Client: What surface of the target does this binder cover?

Consultant: A helical stretch and the strands and loops beside it, on an SRPBCC domain-containing protein from Hyphomicrobiales. All structures and binding outcomes here come from computation, not experiment.

Client: These are the sequences I have.

Target: MNDTSTGTRAVIVERELPYPPEKIWRALTEPHLIAEWLAKTDFNAVTGHRFTVKIDPQPDRSFVFACEVTAVEPHKVLTYTWNSVGDESGNGLRSTVTWRLTATPTGTLLRMEQSGFAPDRPHFYHGARMGWPQFVTKLEEVLARID

Starting minibinder: DDDDDDLFSKLGNADDEEGLRQFARAVVEFYRRNQLTEAQLQEFIDMLIFWLKGKDLAEAFERLVRRFLNQ

Predicted complex (target, then binder):
């Protein structure tokens, strides 16, 4: 336990969306929809399911995360780990992504949180801080198109 | 981390040559302020180029970062 004197940071993105939680849940959990706003993946909304997220910033590069679903409350909460691959030294990213959907009178409050960013590896935090709002914008575009 | 917040704003302006140059300088300053390793810098570059339009812009950005790092 090396962080009793240091805290971790979190990236939070919130959106009020004019859709029922069930529609948003489909976009968060169906692999063919996830591929449109985030990445190709073999996701399955079952606690303990391990999957990868491969992000290709350029055709000859990829950035791969190893993930494990740790909580599923249908149409309300989805949580999975989000860890960099191939870091045997423990200097990579180890984090948790939580999606929370809260029904509102006009739709749903979507809240994404990625937590566990170690302060001595700040590039992961700032990369995520730049990236998640843009991925969520793409998610909104998917939601506007599907039934 | 006000200086690190400035980095975020410069990504939004990296759609022409001068903006890209400013963004690359900001990344080098971030690397130095935070004492990143070479591997961490490369990881950061890889995350950032995802949001740049096209392979030419991503390659130019990466070359600028590497040039400014050697100064």
């Amino acid at each position: 336990m090396n962080d009793t004197s240091t805290g971790t940071r979190a990236v939070i993105v919130e959106r009020e969306l004019p859709y029922p939680p069930e529609k948003i849940w489909r976009a968060l959990t169906e692999p063919h929809l996830i591929a449109e706003w985030l990445a190709k993946t073999d996701f399955n909304a079952v606690t303990g399911h391990r999957f990868t997220v491969k992000i290709d910033p350029q055709p000859d590069r990829s950035f791969v995360f190893a993930c494990e679903v740790t909580a599923v409350e249908p149409h309300k909460v989805l949580t999975y780990t989000w860890n960099s691959v191939g870091d045997e030294s423990g200097n990579g990213l180890r984090s948790t992504v939580t999606w929370r959907l809260t029904a509102t009178p006009t739709g749903t409050l979507l809240r994404m949180e990625q937590s566990g960013f170690a302060p001595d590896r700040p590039h992961f935090y700032h990369g995520a801080r730049m990236g998640w709002p843009q991925f969520v914008t793409k998610l909104e575009e998917v939601l506007a198109r599907i039934d | 981390d006000d200086d690190d917040d400035d980095l975020f704003s410069k990504l939004g302006n990296a759609d022409d040559e001068e903006g890209l140059r400013q963004f690359a300088r900001a990344v080098v300053e971030f690397y130095r302020r935070n004492q990143l390793t070479e591997a961490q810098l490369q990881e950061f570059i890889d995350m950032l180029i995802f949001w740049l339009k096209g392979k030419d812009l991503a390659e130019a950005f990466e070359r600028l970062v590497r040039r400014f790092l050697n100064q």

How do they meet?

Consultant: The binder's first helix lies against the target's His126, Arg129 and Met130, and its second reaches Pro122. Its third runs across target residues from His123 to Phe135 and touches Ile55, Pro57, Arg61 and Phe63. Each design is compared with the reference, the best so far, which begins as your starting sequence.

Client: What does F44H do in the binder's third helix?

Consultant: It ranks far lower. Phe44 rests against the target's His123 and His126. Histidine touches both and adds a hydrogen bond to His126, but the binder shifts and loses contacts with the target's Pro122. The more polar ring seems a poor substitute here.

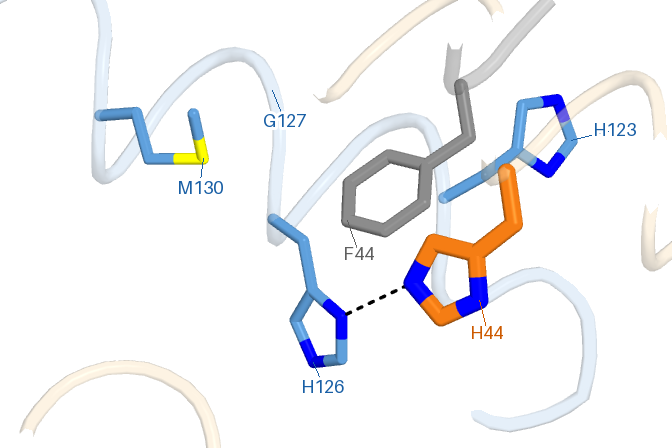
F44H beside the target's His123, His126, Gly127 and Met130, with the old side chain gray, the new one orange and target residues blue. Dashes in these pictures mark polar contacts in a single prediction; the text counts only contacts that most of the models share.

Client: What about F50H with K55Q?

Consultant: Predicted binding is stronger, and this becomes the reference. In the third helix, His50 still meets the target's Ile55 and Pro57 but lets go of Phe135. In the fourth, Gln55 grazes the target's Gln58, as lysine does, and also Pro59. These contacts don't explain the gain, and neither edit can be credited alone.

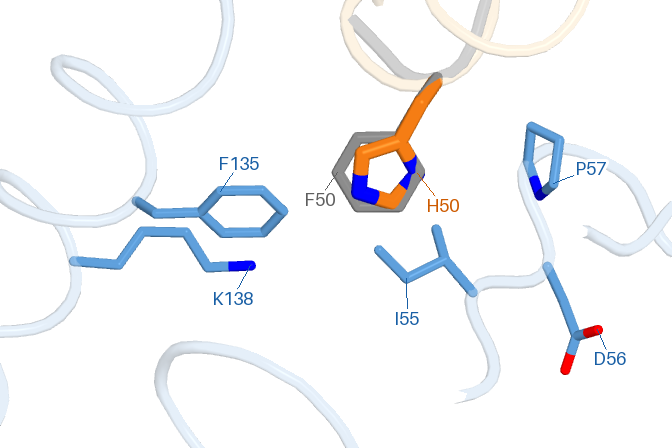
F50H with the target's Ile55, Asp56, Pro57, Phe135 and Lys138.

Client: How does F44M fare?

Consultant: It is predicted to weaken binding greatly. Methionine keeps the target's His123 but loses His126. It is hydrophobic like phenylalanine, which suggests that the flat ring matters too.

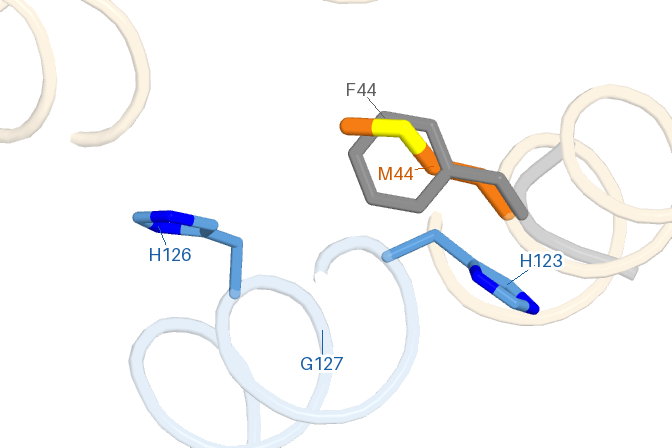
F44M near the target's His123, His126 and Gly127.

Client: And F8Y together with I49E?

Consultant: That design ranks lower. In the first helix, Tyr8 replaces packing against the target's His126 with hydrogen bonds to His126 and Arg129, and leans on Arg129 and Met130. In the third, Glu49 trades isoleucine's contact with the target's Pro57 and Gln58 for a salt bridge to Arg61. The new polar bonds may not repay the lost packing and the cost of shedding water.

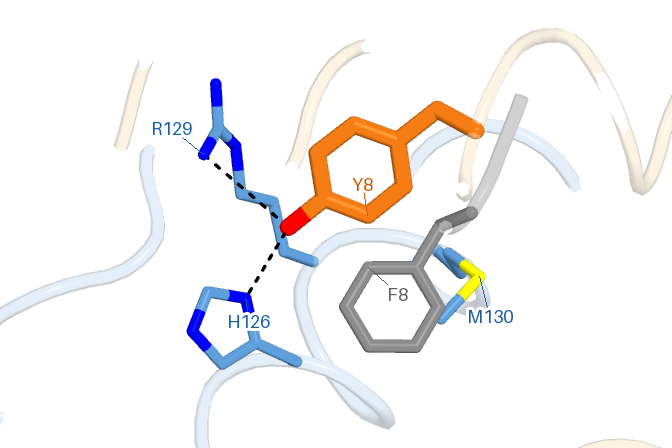
F8Y beside the target's His126, Arg129 and Met130.

Client: What happens with F44L and L48T?

Consultant: Predicted binding is much weaker. Leu44 loses the target's His126 and only brushes His123. One helical turn along, Thr48 hardly reaches the target's Met130, where leucine sits snugly. Both side chains shrink, probably leaving the interface underfilled.

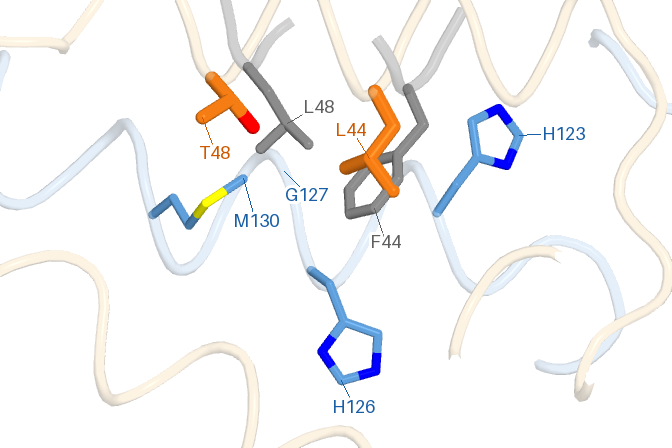
F44L and L48T with the target's His123, His126, Gly127 and Met130.

Client: Suppose F44L is paired with N34D.

Consultant: The pair is predicted to diminish binding. Asp34, in the second helix, keeps asparagine's contact with the target's Pro122 and adds a hydrogen bond to His126. Leu44 holds His126 but loses His123. The binder shifts, and its Phe30 leaves the target's Pro122 and His123 for Met130. Losing the ring at binder position 44 is a plausible cause, though not isolated here.

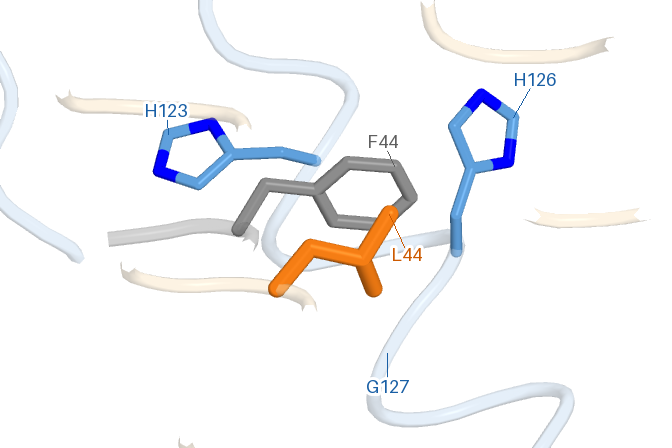
F44L near the target's His123, His126 and Gly127.

Client: What do D1Q and A58L do?

Consultant: Together they rank lower. At the binder's tip, Gln1 gives up aspartate's salt bridge to the target's Arg9 and finds no lasting partner. In the fourth helix, Leu58 only skims the target's Pro57 and Gln58, adding little to alanine's faint contact. The lost charge pair may matter, but either edit could be responsible.

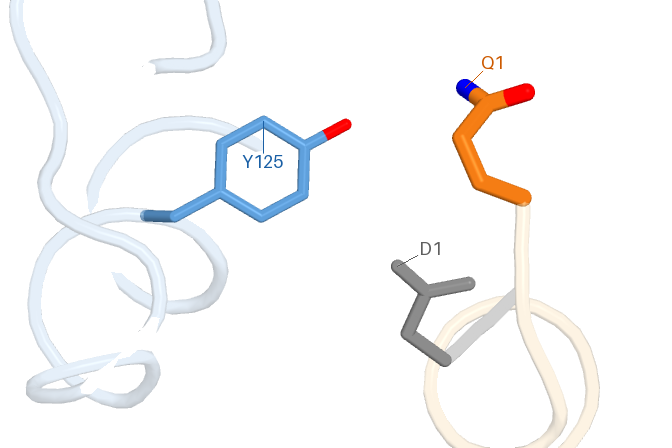
D1Q near the target's Tyr125, with the old binder laid onto the new pose.

Client: How about Q40L with D46E?

Consultant: This design ranks far lower. In the reference's third helix, Gln40 lies against the target's His123, while Asp46 pairs with Arg61 and touches Phe63. The edited binder cannot be placed reliably, so there are no trustworthy new contacts to explain the drop.

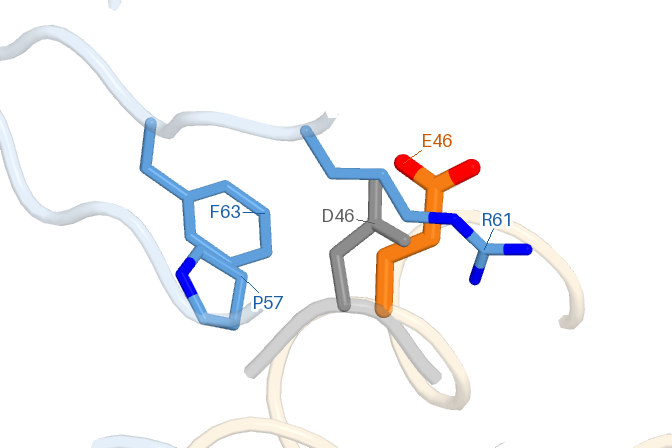
D46E with the target's Pro57, Arg61 and Phe63.

Client: And W51F, further along that helix?

Consultant: Predicted binding is about the same, and the reference stays. Phenylalanine covers the target's Gly131, Gln134 and Phe135, just as tryptophan does. In this setting the smaller ring appears sufficient.

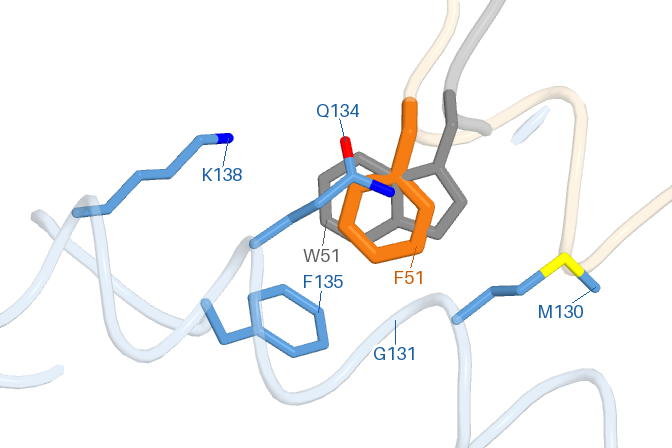
W51F beside the target's Met130, Gly131, Gln134, Phe135 and Lys138.

Client: What does D4F do in the first helix?

Consultant: It is predicted to boost binding, and joins F50H and K55Q in the reference. Both side chains touch the target's His126, but an aromatic ring probably offers it a better packing surface than a carboxylate does. The binder's Phe8 also picks up the target's Gln134.

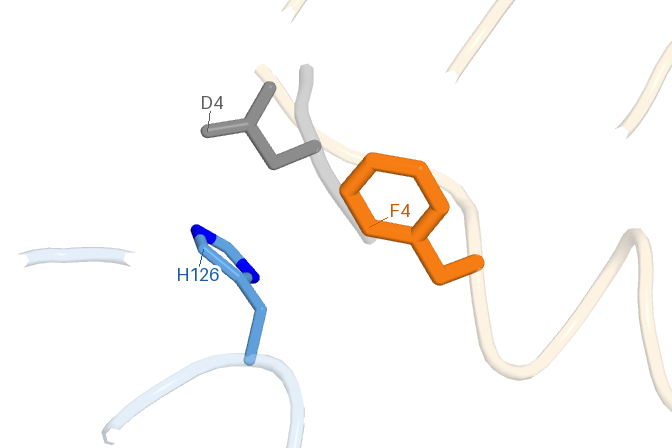
D4F against the target's His126, with the old binder laid onto the new pose.

Client: What if M47F and W51F are made together?

Consultant: Predicted binding is far weaker. In the third helix, Met47 fits among the target's Phe63, His123, Phe124 and Gly127, whereas Phe47 keeps only Phe63 and Gly127. Trp51 in this reference also reaches the target's Met130 and Lys138, both of which Phe51 misses. Either loss could contribute.

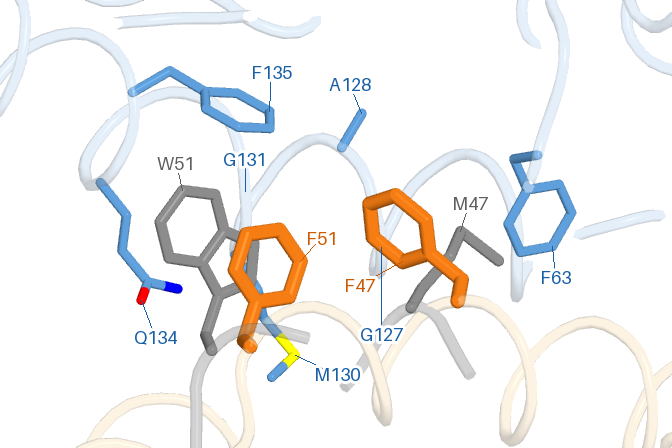
W51F and M47F with the target's Phe63, Gly127, Ala128, Met130, Gly131, Gln134 and Phe135.

Client: And M47F with E43L?

Consultant: They are predicted to diminish binding sharply. Leu43 packs against the target's Phe63, His123 and Phe124 but cannot make glutamate's hydrogen bond to His123. Phe47, a turn away, keeps the target's Phe63 and Phe124 while losing His123 and Gly127. A rigid ring may fit this spot less well than flexible methionine, though the missing bond could also be to blame.

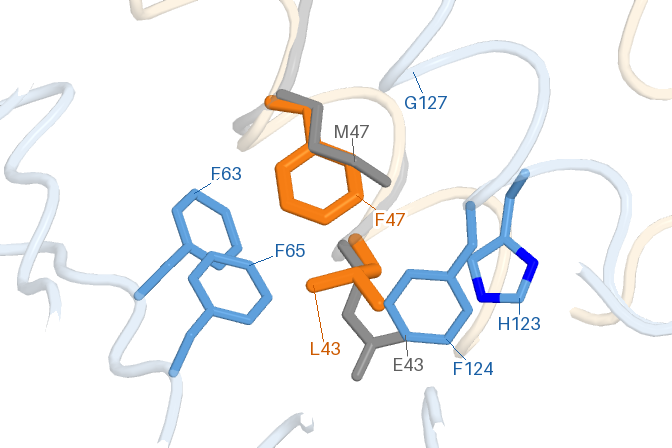
M47F and E43L among the target's Phe63, Phe65, His123, Phe124 and Gly127.

Client: What about W51F alone on the current reference?

Consultant: Now it ranks far lower. Phe51 keeps the target's Gly131, Gln134 and Phe135 but loses Met130 and Lys138, and the binder's Phe4 moves from His126 to Arg129 and Met130. With D4F present, tryptophan has a wider footprint, which may explain why the same edit is neutral without D4F and costly with it.

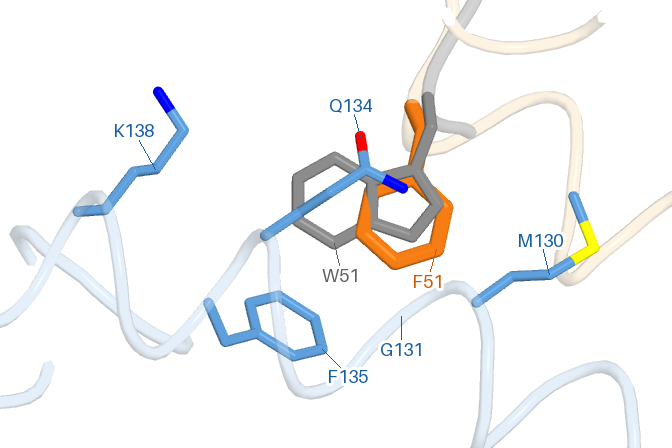
W51F beside the target's Met130, Gly131, Gln134, Phe135 and Lys138.

Client: How does I49M fare?

Consultant: It is predicted to weaken binding substantially. Methionine retains the target's Gln58 but loses Pro57, and the binder's Asp46 loses contact with the target's Arg61. Glutamate at this position also misses Pro57, so isoleucine's compact, branched shape seems to suit that loop.

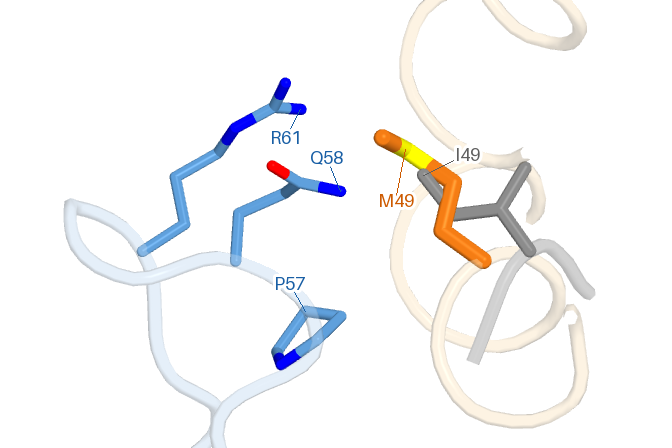
I49M near the target's Pro57, Gln58 and Arg61.

Client: What about L36F, in the loop before the third helix?

Consultant: It is predicted to strengthen binding, so the reference takes it on. Leucine touches only the target's Pro122, while phenylalanine extends to His123 and His126. The binder's Phe30 and Asn34 give up some contact in that area, and its Asp1 gains a salt bridge to the target's Arg129. The broad ring plausibly covers the proline and histidines better.

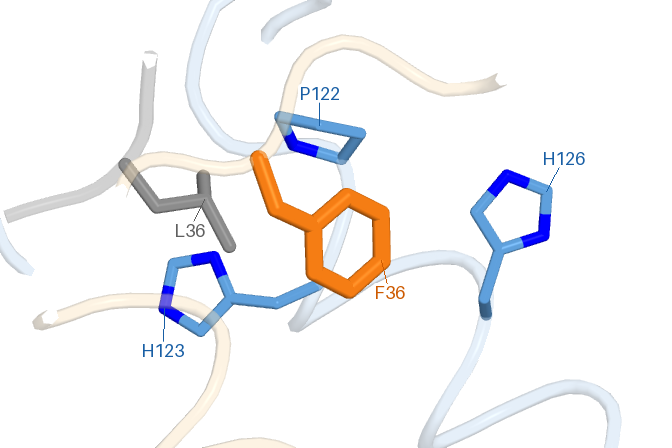
L36F against the target's Pro122, His123 and His126.

Client: And D6E in the first helix?

Consultant: The ranking is essentially unchanged, so the edit is not kept. Neither side chain makes lasting contact with the target, and the charge stays the same.

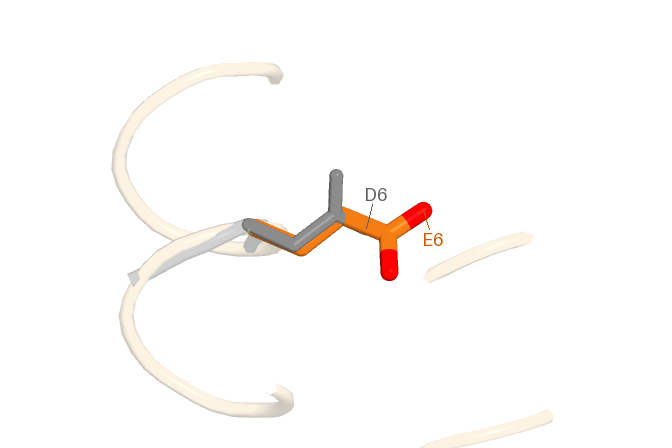
D6E, with no target residue close enough to be drawn.

Client: What happens when D46E is combined with M47F?

Consultant: Predicted binding is much weaker. Glu46 loses aspartate's salt bridge to the target's Arg61 and its contact with Phe63. Phe47 touches the target's Phe63 and His123 but not Phe124 or Gly127, and the binder adopts a different pose. Keeping the charge evidently does not guarantee the salt bridge, though the two edits' effects cannot be separated.

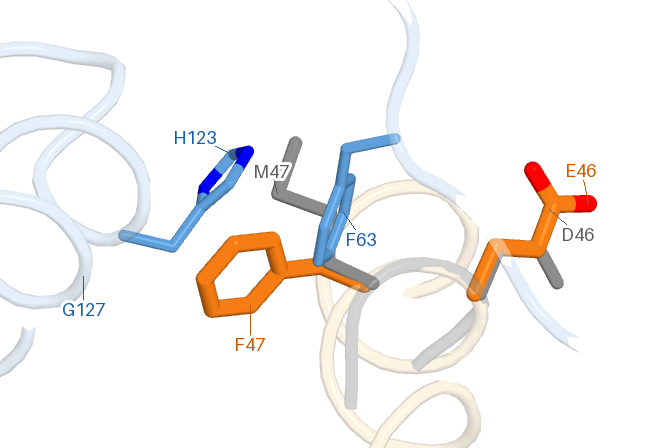
M47F and D46E with the target's Phe63, His123 and Gly127, and the old binder laid onto the new pose.

Client: What does L7A do?

Consultant: It ranks far lower. Leu7 in the first helix rests on the target's Met130, which alanine does not reach. The binder's Phe4 also loses Met130, and its Phe8 loses the target's Pro133. Leucine probably supports this whole hydrophobic cluster.

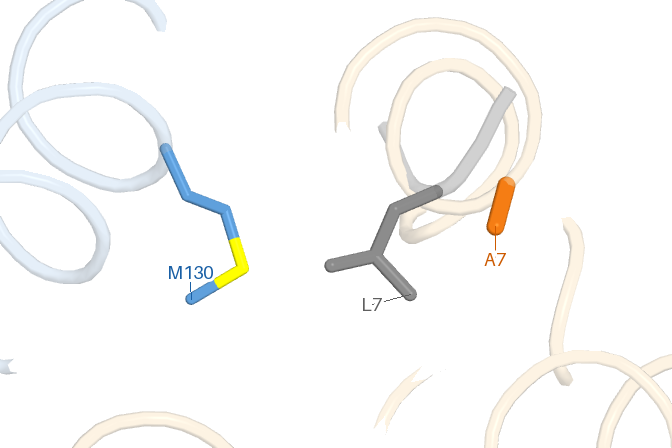
L7A beside the target's Met130.

Client: And G12N, in the same helix?

Consultant: Predicted binding hardly changes, and the reference stands. Neither glycine nor asparagine engages the target consistently.

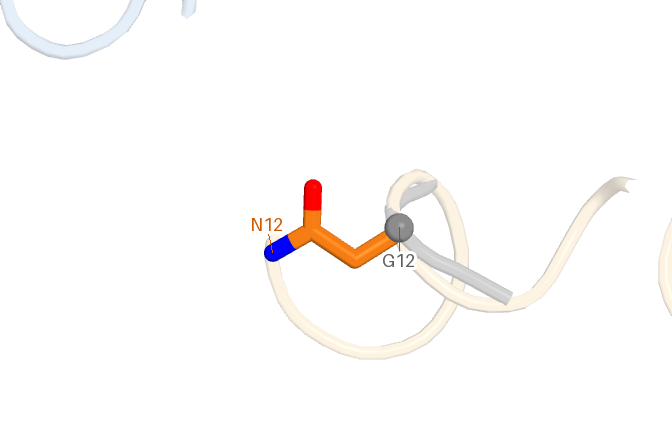
G12N, with no target residue near enough to be drawn.

Client: Which design is best overall?

Consultant: The one carrying D4F, L36F, F50H and K55Q. It ranks far higher than the start, and its interface is predicted with confidence.

Its sequence: DDDFDDLFSKLGNADDEEGLRQFARAVVEFYRRNQFTEAQLQEFIDMLIHWLKGQDLAEAFERLVRRFLNQ

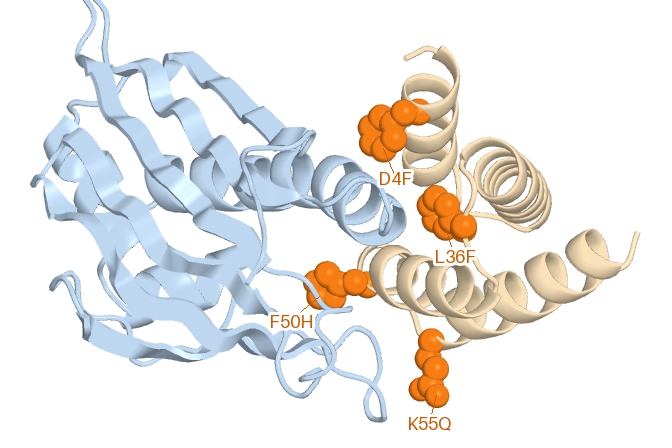
The whole final complex, with the target pale blue, the binder pale orange and side chains that differ from the start as orange spheres.

Client: So what does this target want from a binder?

Consultant: The predictions favor broad nonpolar packing along the target's helical stretch. The binder's Phe36 and Phe44 cover the target's Pro122, His123, His126 and Gly127 between them. Its Phe4, Leu7, Phe8, Leu11 and Leu48 surround the target's Met130, and its large Trp51 spans Gly131, Gln134 and Phe135. Branched Ile49 suits the target's Pro57 loop, where His50 also sits, though His50 is only assessed alongside Gln55.

They also favor keeping the binder's flexible Met47 by the target's Phe63 and Phe124, Glu43 bonded to His123, and short, acidic Asp46 paired with Arg61, although that evidence comes from paired edits. Binder positions 6 and 12 tolerate the edits tried. The predictions argue against replacing Phe44 or Ile49, shrinking Leu7, shrinking Trp51 once Phe4 is present, and giving up close packing for an extra hydrogen bond or salt bridge.